# A nanobody against the plant protein BnaCnng75790D

The target is BnaCnng75790D, a flowering-plant protein, and the sequence used here may be a single domain of it.

Target sequence: MTELGEKSRDISRWSLRGMTALVTGGSKGLGSAVVEELAMLGARVHTCARDETQLQECLLEWQAKGFQVTTSVCDVSSRVQREKLMETVSTLFQGKLNILVSLCTRKDH

Its site includes a helix face running from E52 to A64, a loop leading into the strand V69 to S72, a neighbouring strand from R44 to H46, and L92 and F93 on another helix. The binder is a 122-residue nanobody, numbered sequentially rather than by an antibody scheme.

Starting sequence: QVQLQESGGGLVQPGGSLRLSCAASGFTFSKYIMSWVRQAPGEGREWVSAINSGGSKTYYADSVKGRFTIARDNVKNTLYLLMDSLKSDDTAVYYCARLDTTGWPGVDAYIWGQGTQVTVSS

Backbone model:
């Protein structure tokens, strides 16, 4: 059974309980959909984006759904900000990151 | 230091209304997501409502949608919860909470107020 489950563990769906994930670019579009799918499967998810307002709106929605998601502001094109992001992630996950999804698309690199 | 002080709780009959307030000090209130969380006797804490830093987006637990309204005044550094159509199931201590975006949902918000008791009984 490989379908993403809506709720019950009794139907032998995949579960990510106990898993940790970082999704970059998770405040809209495909990124936010990936965050929601991982969280629905029980993963703890950290995500980041450049737009703080958009992140706050997402976090409130995810919190209302009972998802275990945290956020930080990060421009992943910046080495300094990427390094800070990885420090945050390491602290949140006690050094154990299981899943990394990088979804940011940028035009100037 | 960071302080959150709730007020406005009390005893009301079913169908009644209350307005809770939370006075915030010791931090830049307008930069933080704020929430209301409640705890009924013998139960864990239950998230009730949240509002973004600017006040433009509000979110509610299904159990209170349409009956409760969260609001904030960033000039007075005050968070509000307007509670209408109160039911016995709403009986709880209500806490104001400052949410940290890197704190896990639920009780991992780092700063809690002292709480104010709301009792709904006939």
């Amino acid at each position: 059974m490989t379908e993403l489950g809506e709720k019950s563990r009794d139907i032998s769906r995949w579960s990510l309980r106990g898993m940790t994930a970082l999704v970059t670019g998770g405040s809209k579009g495909l990124g936010s959909a990936v965050v929601e799918e991982l969280a629905m499967l029980g993963a703890r998810v950290h995500t980041c984006a450049r737009d703080e307002t958009q992140l706050q709106e997402c976090l409130l929605e995810w919190q209302a759904k009972g998802f275990q998601v945290t956020t930080s502001v990060c421009d992943v094109s910046s080495r300094v900000q990427r390094e800070k992001l990885m420090e945050t992630v390491s602290t949140l996950f006690q050094g154990k990151l299981n899943i990394l999804v990088s979804l940011c698309t940028r035009k100037d690199h | 230091q960071v302080q959150l002080q709730e007020s406005g709780g009390g005893l009301v009959q079913p169908g009644g209304s209350l307005r809770l307030s939370c006075a915030a000090s010791g931090f830049t209130f307008s930069k933080y997501i704020m929430s209301w969380v409640r705890q009924a006797p013998g139960e864990g804490r239950e998230w009730v409502s949240a509002i973004n830093s600017g006040g433009s987006k509000t979110y509610y637990a299904d159990s209170v949608k349409g009956r409760f309204t969260i609001a904030r005044d960033n000039v007075k550094n005050t968070l509000y919860l307007l509670m209408d159509s109160l039911k016995s199931d709403d009986t709880a201590v209500y806490y104001c909470a400052r949410l940290d975006t890197t704190g896990w949902p639920g009780v991992d918000a780092y700063i809690w107020g002292q709480g104010t008791q709301v009792t709904v009984s006939s």

All structures and outcomes here are computed predictions, plausible but not verified by measurement. Each mutant is made from the running best, initially the starting design, and compared with it.

## CDR3 beside the target strand

Is complex formation favoured or disfavoured by changing T to W at binder position 102?

Prediction: Strongly disfavoured. T102 only grazes target H46, T70, T71, T88 and L92, and with tryptophan the binder cannot be placed reliably. There may be too little room for so large a ring.

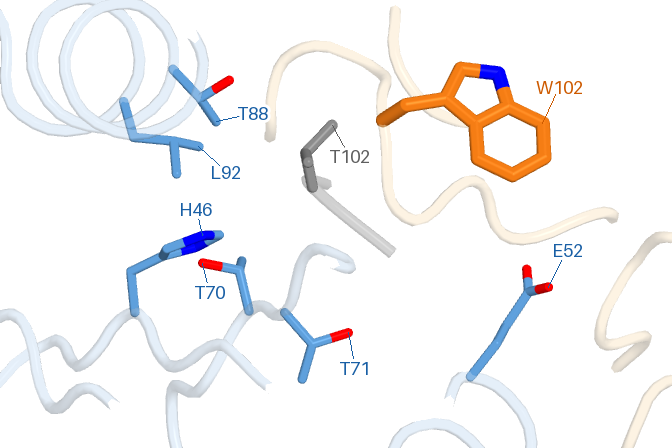
T to W at 102, overlaid on the earlier pose near target T70, T71 and L92, with the old side chain gray, the new one orange and target residues blue. These views use one predicted model apiece and draw its polar contacts as dashes; the discussion ignores those that don't recur across predictions.

Does T to W at position 101 damage the interface?

Prediction: Yes, binding likely suffers badly. T101 rests against target L59 and hydrogen bonds to the backbone of target T71 through both its backbone and side chain. The mutant has no dependable bound arrangement, perhaps because its bulk forces the backbones apart.

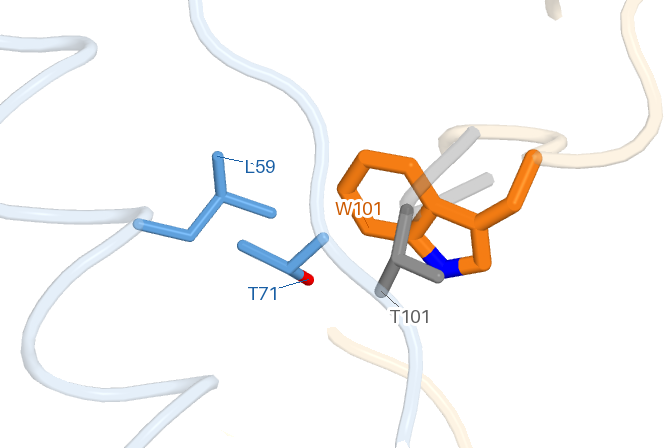
T to W at 101, overlaid on the earlier pose beside target L59 and T71.

## CDR2 and CDR3 across the site

Say we engineer T to W at position 58 and Y to T at position 59. Gain, loss, or no real change in binding?

Prediction: Gain, and this mutant becomes the running best. Y59 lay against target L60 and E61, hydrogen bonding to E61 and the E57 backbone. The smaller T59 trades those bonds for a fit against target L60 and A64. Binder N52 now meets L60 too, and position 58, previously without steady contact, brushes it. A closer fit around this nonpolar patch may help, though neither change can be credited alone.

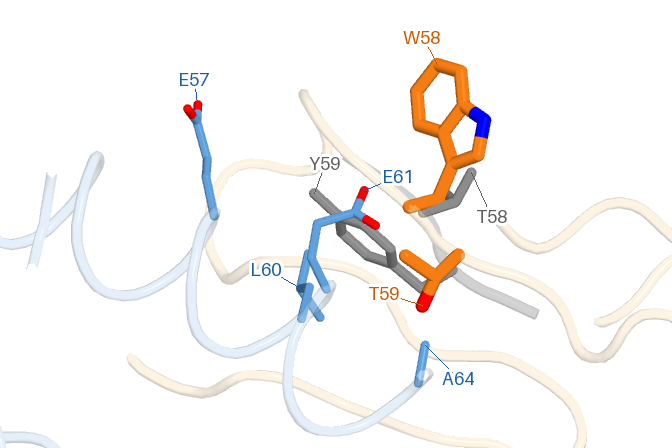
T to W at 58 and Y to T at 59, with target E57, L60, E61 and A64.

What is the impact on binding strength of I to V at position 51 with W to P at position 104?

Prediction: Binding strength decreases sharply. I51 merely skims target L60, whereas W104 spreads over target R44, V45, Q68, V69, T70, L92 and F93. No reliable complex emerges. Losing that broad ring is the likelier cause, though the changes are not separated.

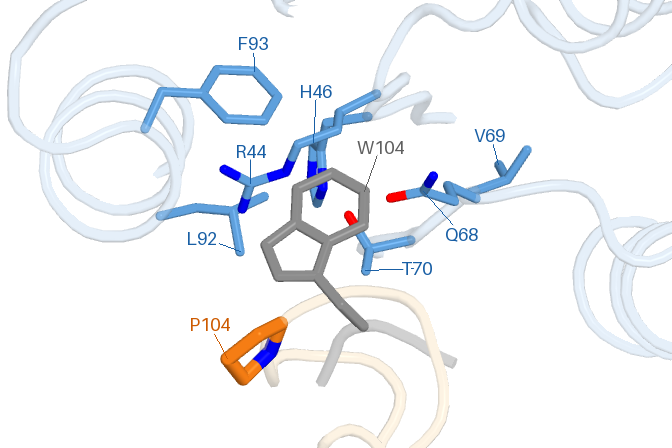
W to P at 104, among target residues including R44, V69, L92 and F93.

Does I to L at position 51 with S to K at position 56 improve binding, or is it a liability?

Prediction: It's a serious liability. I51 hardly reaches target L60 and S56 has no lasting contact, yet the mutant's placement becomes uncertain. The contacts do not explain this.

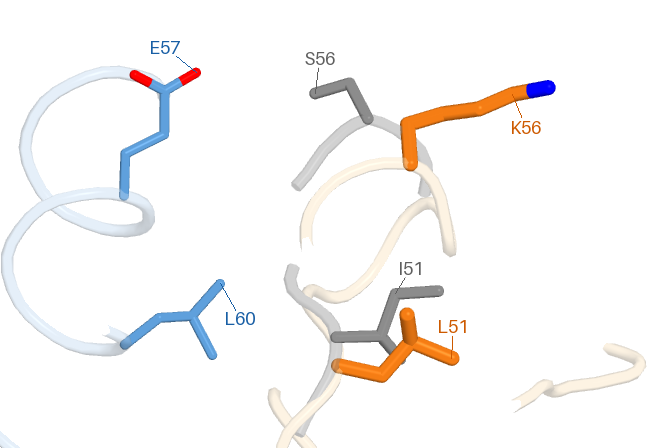
I to L at 51 and S to K at 56, near target E57 and L60.

Is L to E at position 99 with P to E at position 105 an upgrade over the running best?

Prediction: No, it's a large downgrade. Both original residues lean on target Q63, and P105 also meets target Q68. The mutant finds no convincing fit. Partly burying two negative charges is probably costly, and losing proline may loosen CDR3.

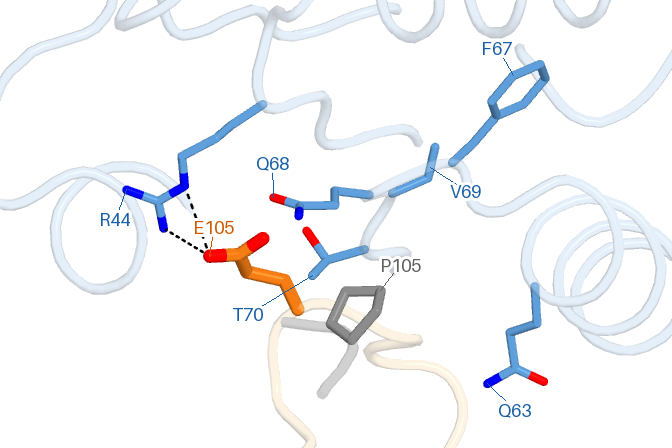
P to E at 105, near target residues including Q63, F67 and Q68.

Is complex formation favoured or disfavoured by T to N at position 102 with W to Y at position 104?

Prediction: Strongly disfavoured. T102 made only glancing contact with target T70, T71 and L92, while W104 bridged strands and helix. The mutant cannot be positioned with confidence. Tyrosine may cover too little of that surface, although asparagine could contribute to the loss.

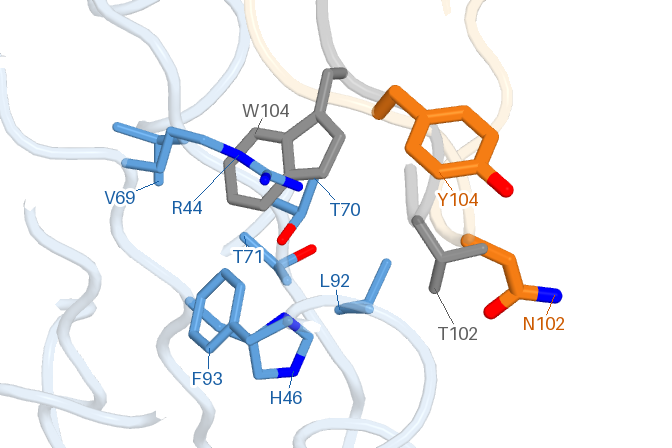
T to N at 102 and W to Y at 104, near target R44, T70, T71 and L92.

Does T to P at position 101 damage the interface?

Prediction: No, it likely benefits binding, and it joins the running best. Proline gives up threonine's side-chain hydrogen bond and its contact with target L59, but keeps the backbone bond to target T71. With no contact gained, a plausible inference is that the ring holds CDR3 in a suitable shape.

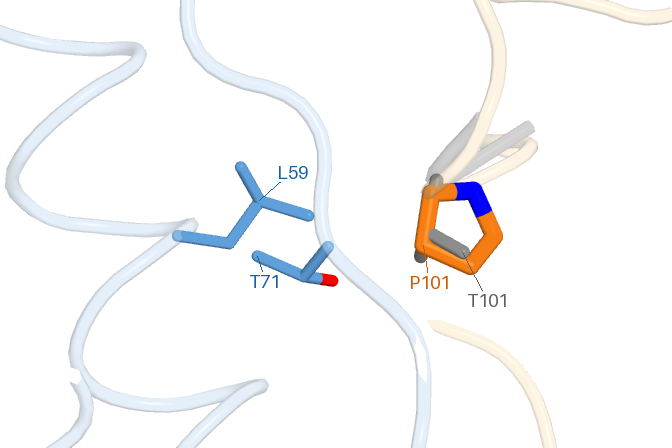
T to P at 101, with target L59 and T71.

Say we engineer W to Q at position 104. Gain, loss, or no real change in binding?

Prediction: A large loss. This change alone leaves no trustworthy bound structure. Flexible, polar glutamine presumably cannot replace a flat ring against nonpolar target residues such as L92 and F93.

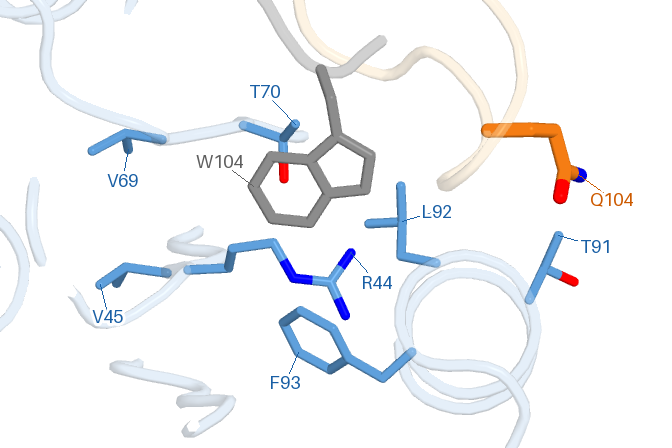
W to Q at 104, overlaid on the earlier pose near target R44, V69, L92 and F93.

## The target helix and its neighbouring strands

What is the impact of S to K at position 53 on binding strength?

Prediction: Binding strength decreases greatly. S53 hydrogen bonds to target Q56 through both backbone and side chain. Lysine still touches Q56 but makes neither bond, and binder I33 loses contact with target L59. The small hydroxyl seems to allow a closer approach.

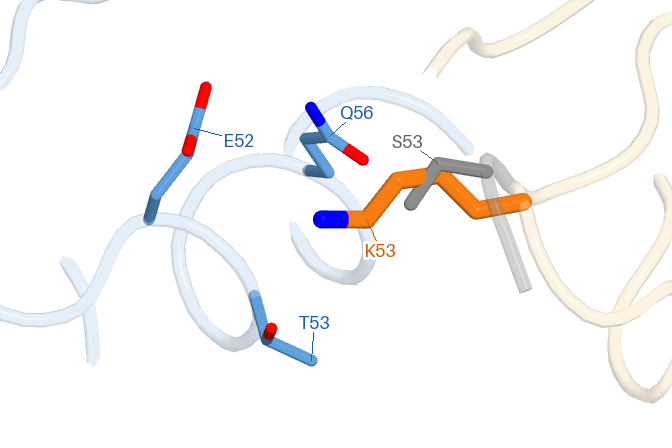
S to K at 53, with target E52, T53 and Q56.

Does T to N at position 59 with W to Y at position 104 improve binding, or is it a liability?

Prediction: It's a major liability. T59 sat against target L60 and A64, which the more polar asparagine only brushes. Y104 hydrogen bonds to target R44 and retains contact with R44 and Q68, but loses the rest of tryptophan's footprint. Reduced nonpolar contact at either position could be responsible.

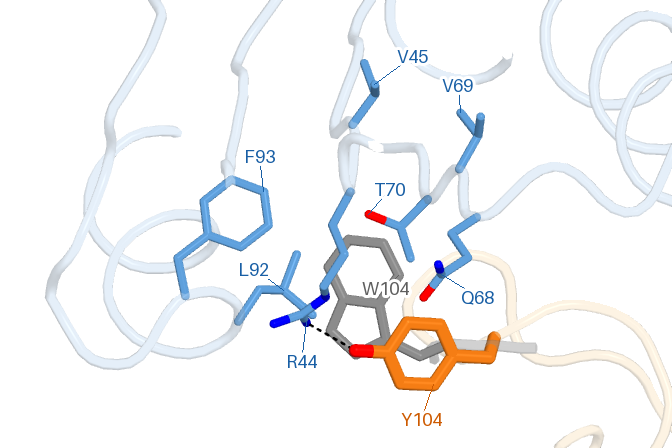
W to Y at 104, near target R44, Q68, L92 and F93.

Is I to T at position 33 with T to I at position 59 an upgrade over the running best?

Prediction: No, it's a steep downgrade. I33, in CDR1, lay across target Q56, L59 and L60, while T59 met target L60 and A64. The mutant has no reliable placement. Threonine may cover the leucines poorly, or isoleucine may crowd the helix.

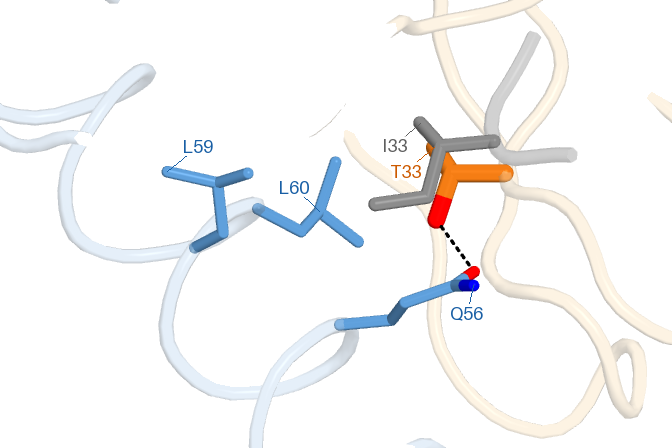
I to T at 33, with target Q56, L59 and L60.

Is complex formation favoured or disfavoured by P to G at position 101?

Prediction: Strongly disfavoured. Glycine's backbone still bonds to target T71, but binder W104 loses target V45, Q68 and V69. A more flexible loop may let the tryptophan slip. Taken together, the variants suggest that position 101 needs a compact residue that restrains the backbone.

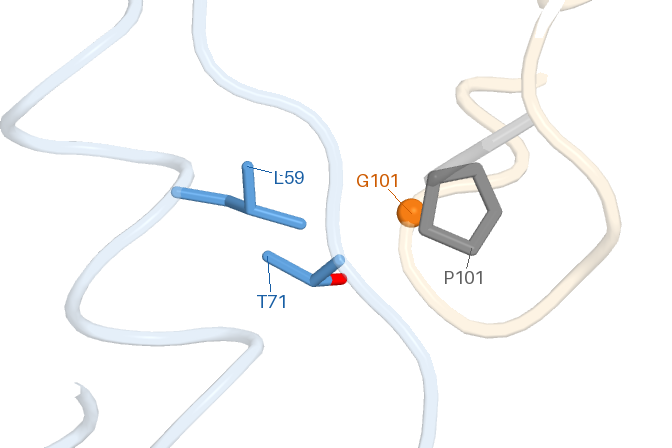
P to G at 101, with target L59 and T71.

Does Y to L at position 110 damage the interface?

Prediction: Yes, binding likely suffers severely. Y110, in CDR3, hydrogen bonds to target Q63. Leucine makes no persistent contact, probably because it lacks both the reach and the hydroxyl.

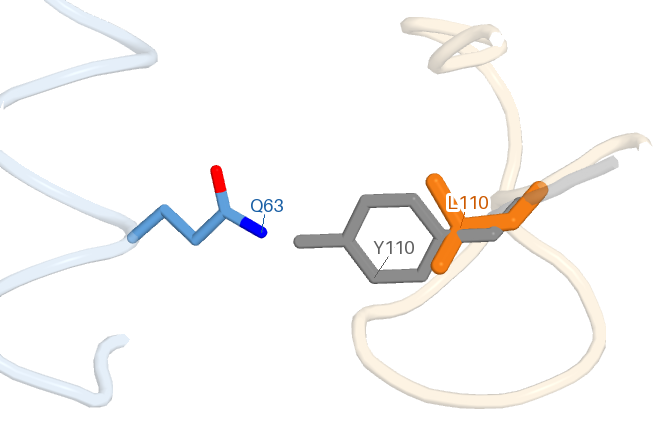
Y to L at 110, with target Q63.

Say we engineer K to R at position 57 and W to Y at position 104. Gain, loss, or no real change in binding?

Prediction: A large loss. Where K57 simply touched target E57, arginine forms salt bridges with E57 and E61. Y104, however, keeps only target R44 and L92, with a hydrogen bond to the L92 backbone. The new polar contacts apparently cannot offset the smaller footprint, though tyrosine is never tested alone.

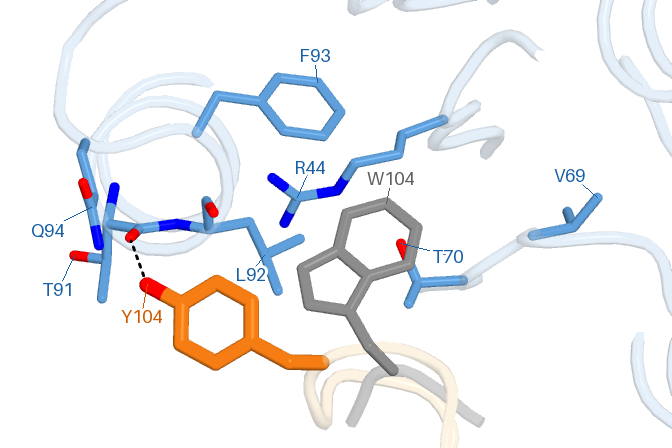
W to Y at 104, near target R44, T70, L92 and F93.

What is the impact on binding strength of S to H at position 53 with W to M at position 58?

Prediction: Binding strength decreases. Histidine lies against target T53 and Q56 and keeps a side-chain hydrogen bond to Q56, but serine's backbone bond disappears. M58 loses tryptophan's light touch on target L60. Either loss may outweigh binder K57's new contacts with target L60 and E61, including a salt bridge to E61.

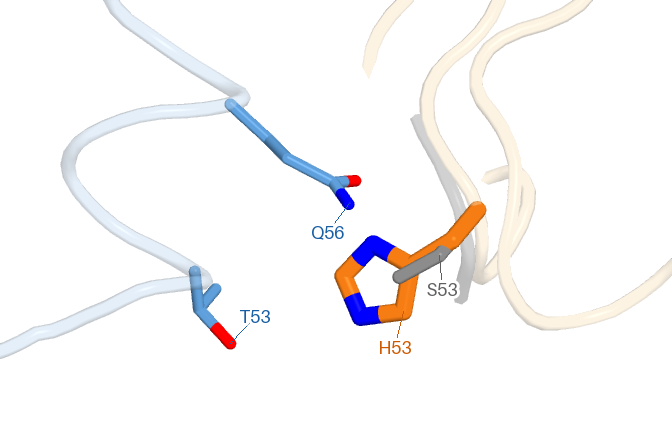
S to H at 53, with target T53 and Q56.

Does G to K at position 103 improve binding, or is it a liability?

Prediction: It improves binding, and it joins the running best. Glycine and lysine alike only graze target T70, so local contacts do not explain the gain. Elsewhere, binder K57 gains contact with target L60 and E61 and a salt bridge to E61, while binder I33 loses target L59. The binder may settle a little differently on the helix.

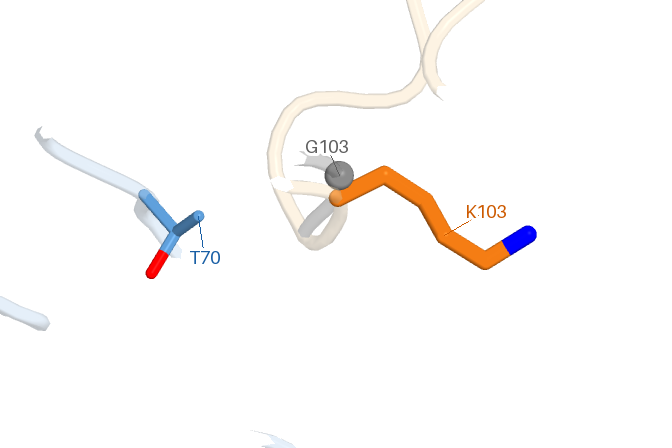
G to K at 103, with target T70.

## The whole interface

The overall best carries T to W at 58, Y to T at 59, T to P at 101 and G to K at 103. It is predicted to bind far better than the start, with a confidently modelled interface.

Final sequence: QVQLQESGGGLVQPGGSLRLSCAASGFTFSKYIMSWVRQAPGEGREWVSAINSGGSKWTYADSVKGRFTIARDNVKNTLYLLMDSLKSDDTAVYYCARLDPTKWPGVDAYIWGQGTQVTVSS

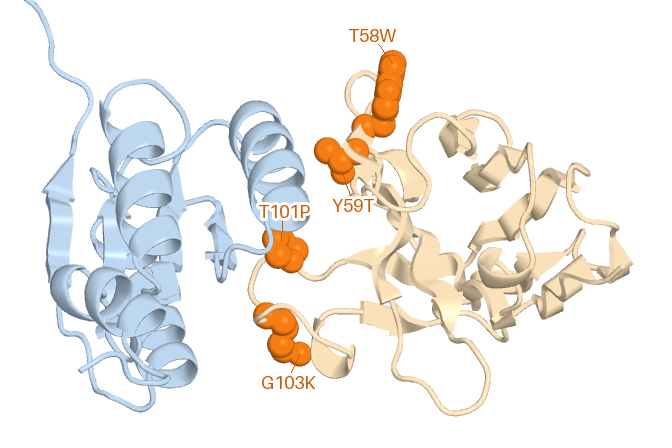
The final complex, with the target pale blue, the binder pale orange and side chains that differ from the start as orange spheres.

## What this target wants from a binder

At the target's strands, the predictions favour tryptophan at binder position 104, spanning R44, V45 and Q68 to T70 and reaching L92 and F93. They also favour compact, rigid proline at 101, its backbone bonded to target T71, and lysine over glycine at 103.

Along the helix, they favour small, hydrogen-bonding serine at 53 for target Q56 and tyrosine at 110 for target Q63. Binder I33, N52 and T59 surround target L60, with T59 supported only in combination with W58, and binder K57 supplies a positive charge for target E61.

The predictions argue against replacing W104, putting tryptophan at 101 or 102, loosening 101 with glycine, enlarging 53 or shortening 110 to leucine. Paired acidic residues at 99 and 105 also fare poorly, as do L51 with K56 and T33 with I59. In these mutants, extra hydrogen bonds or salt bridges never make up for losing the tryptophan at 104.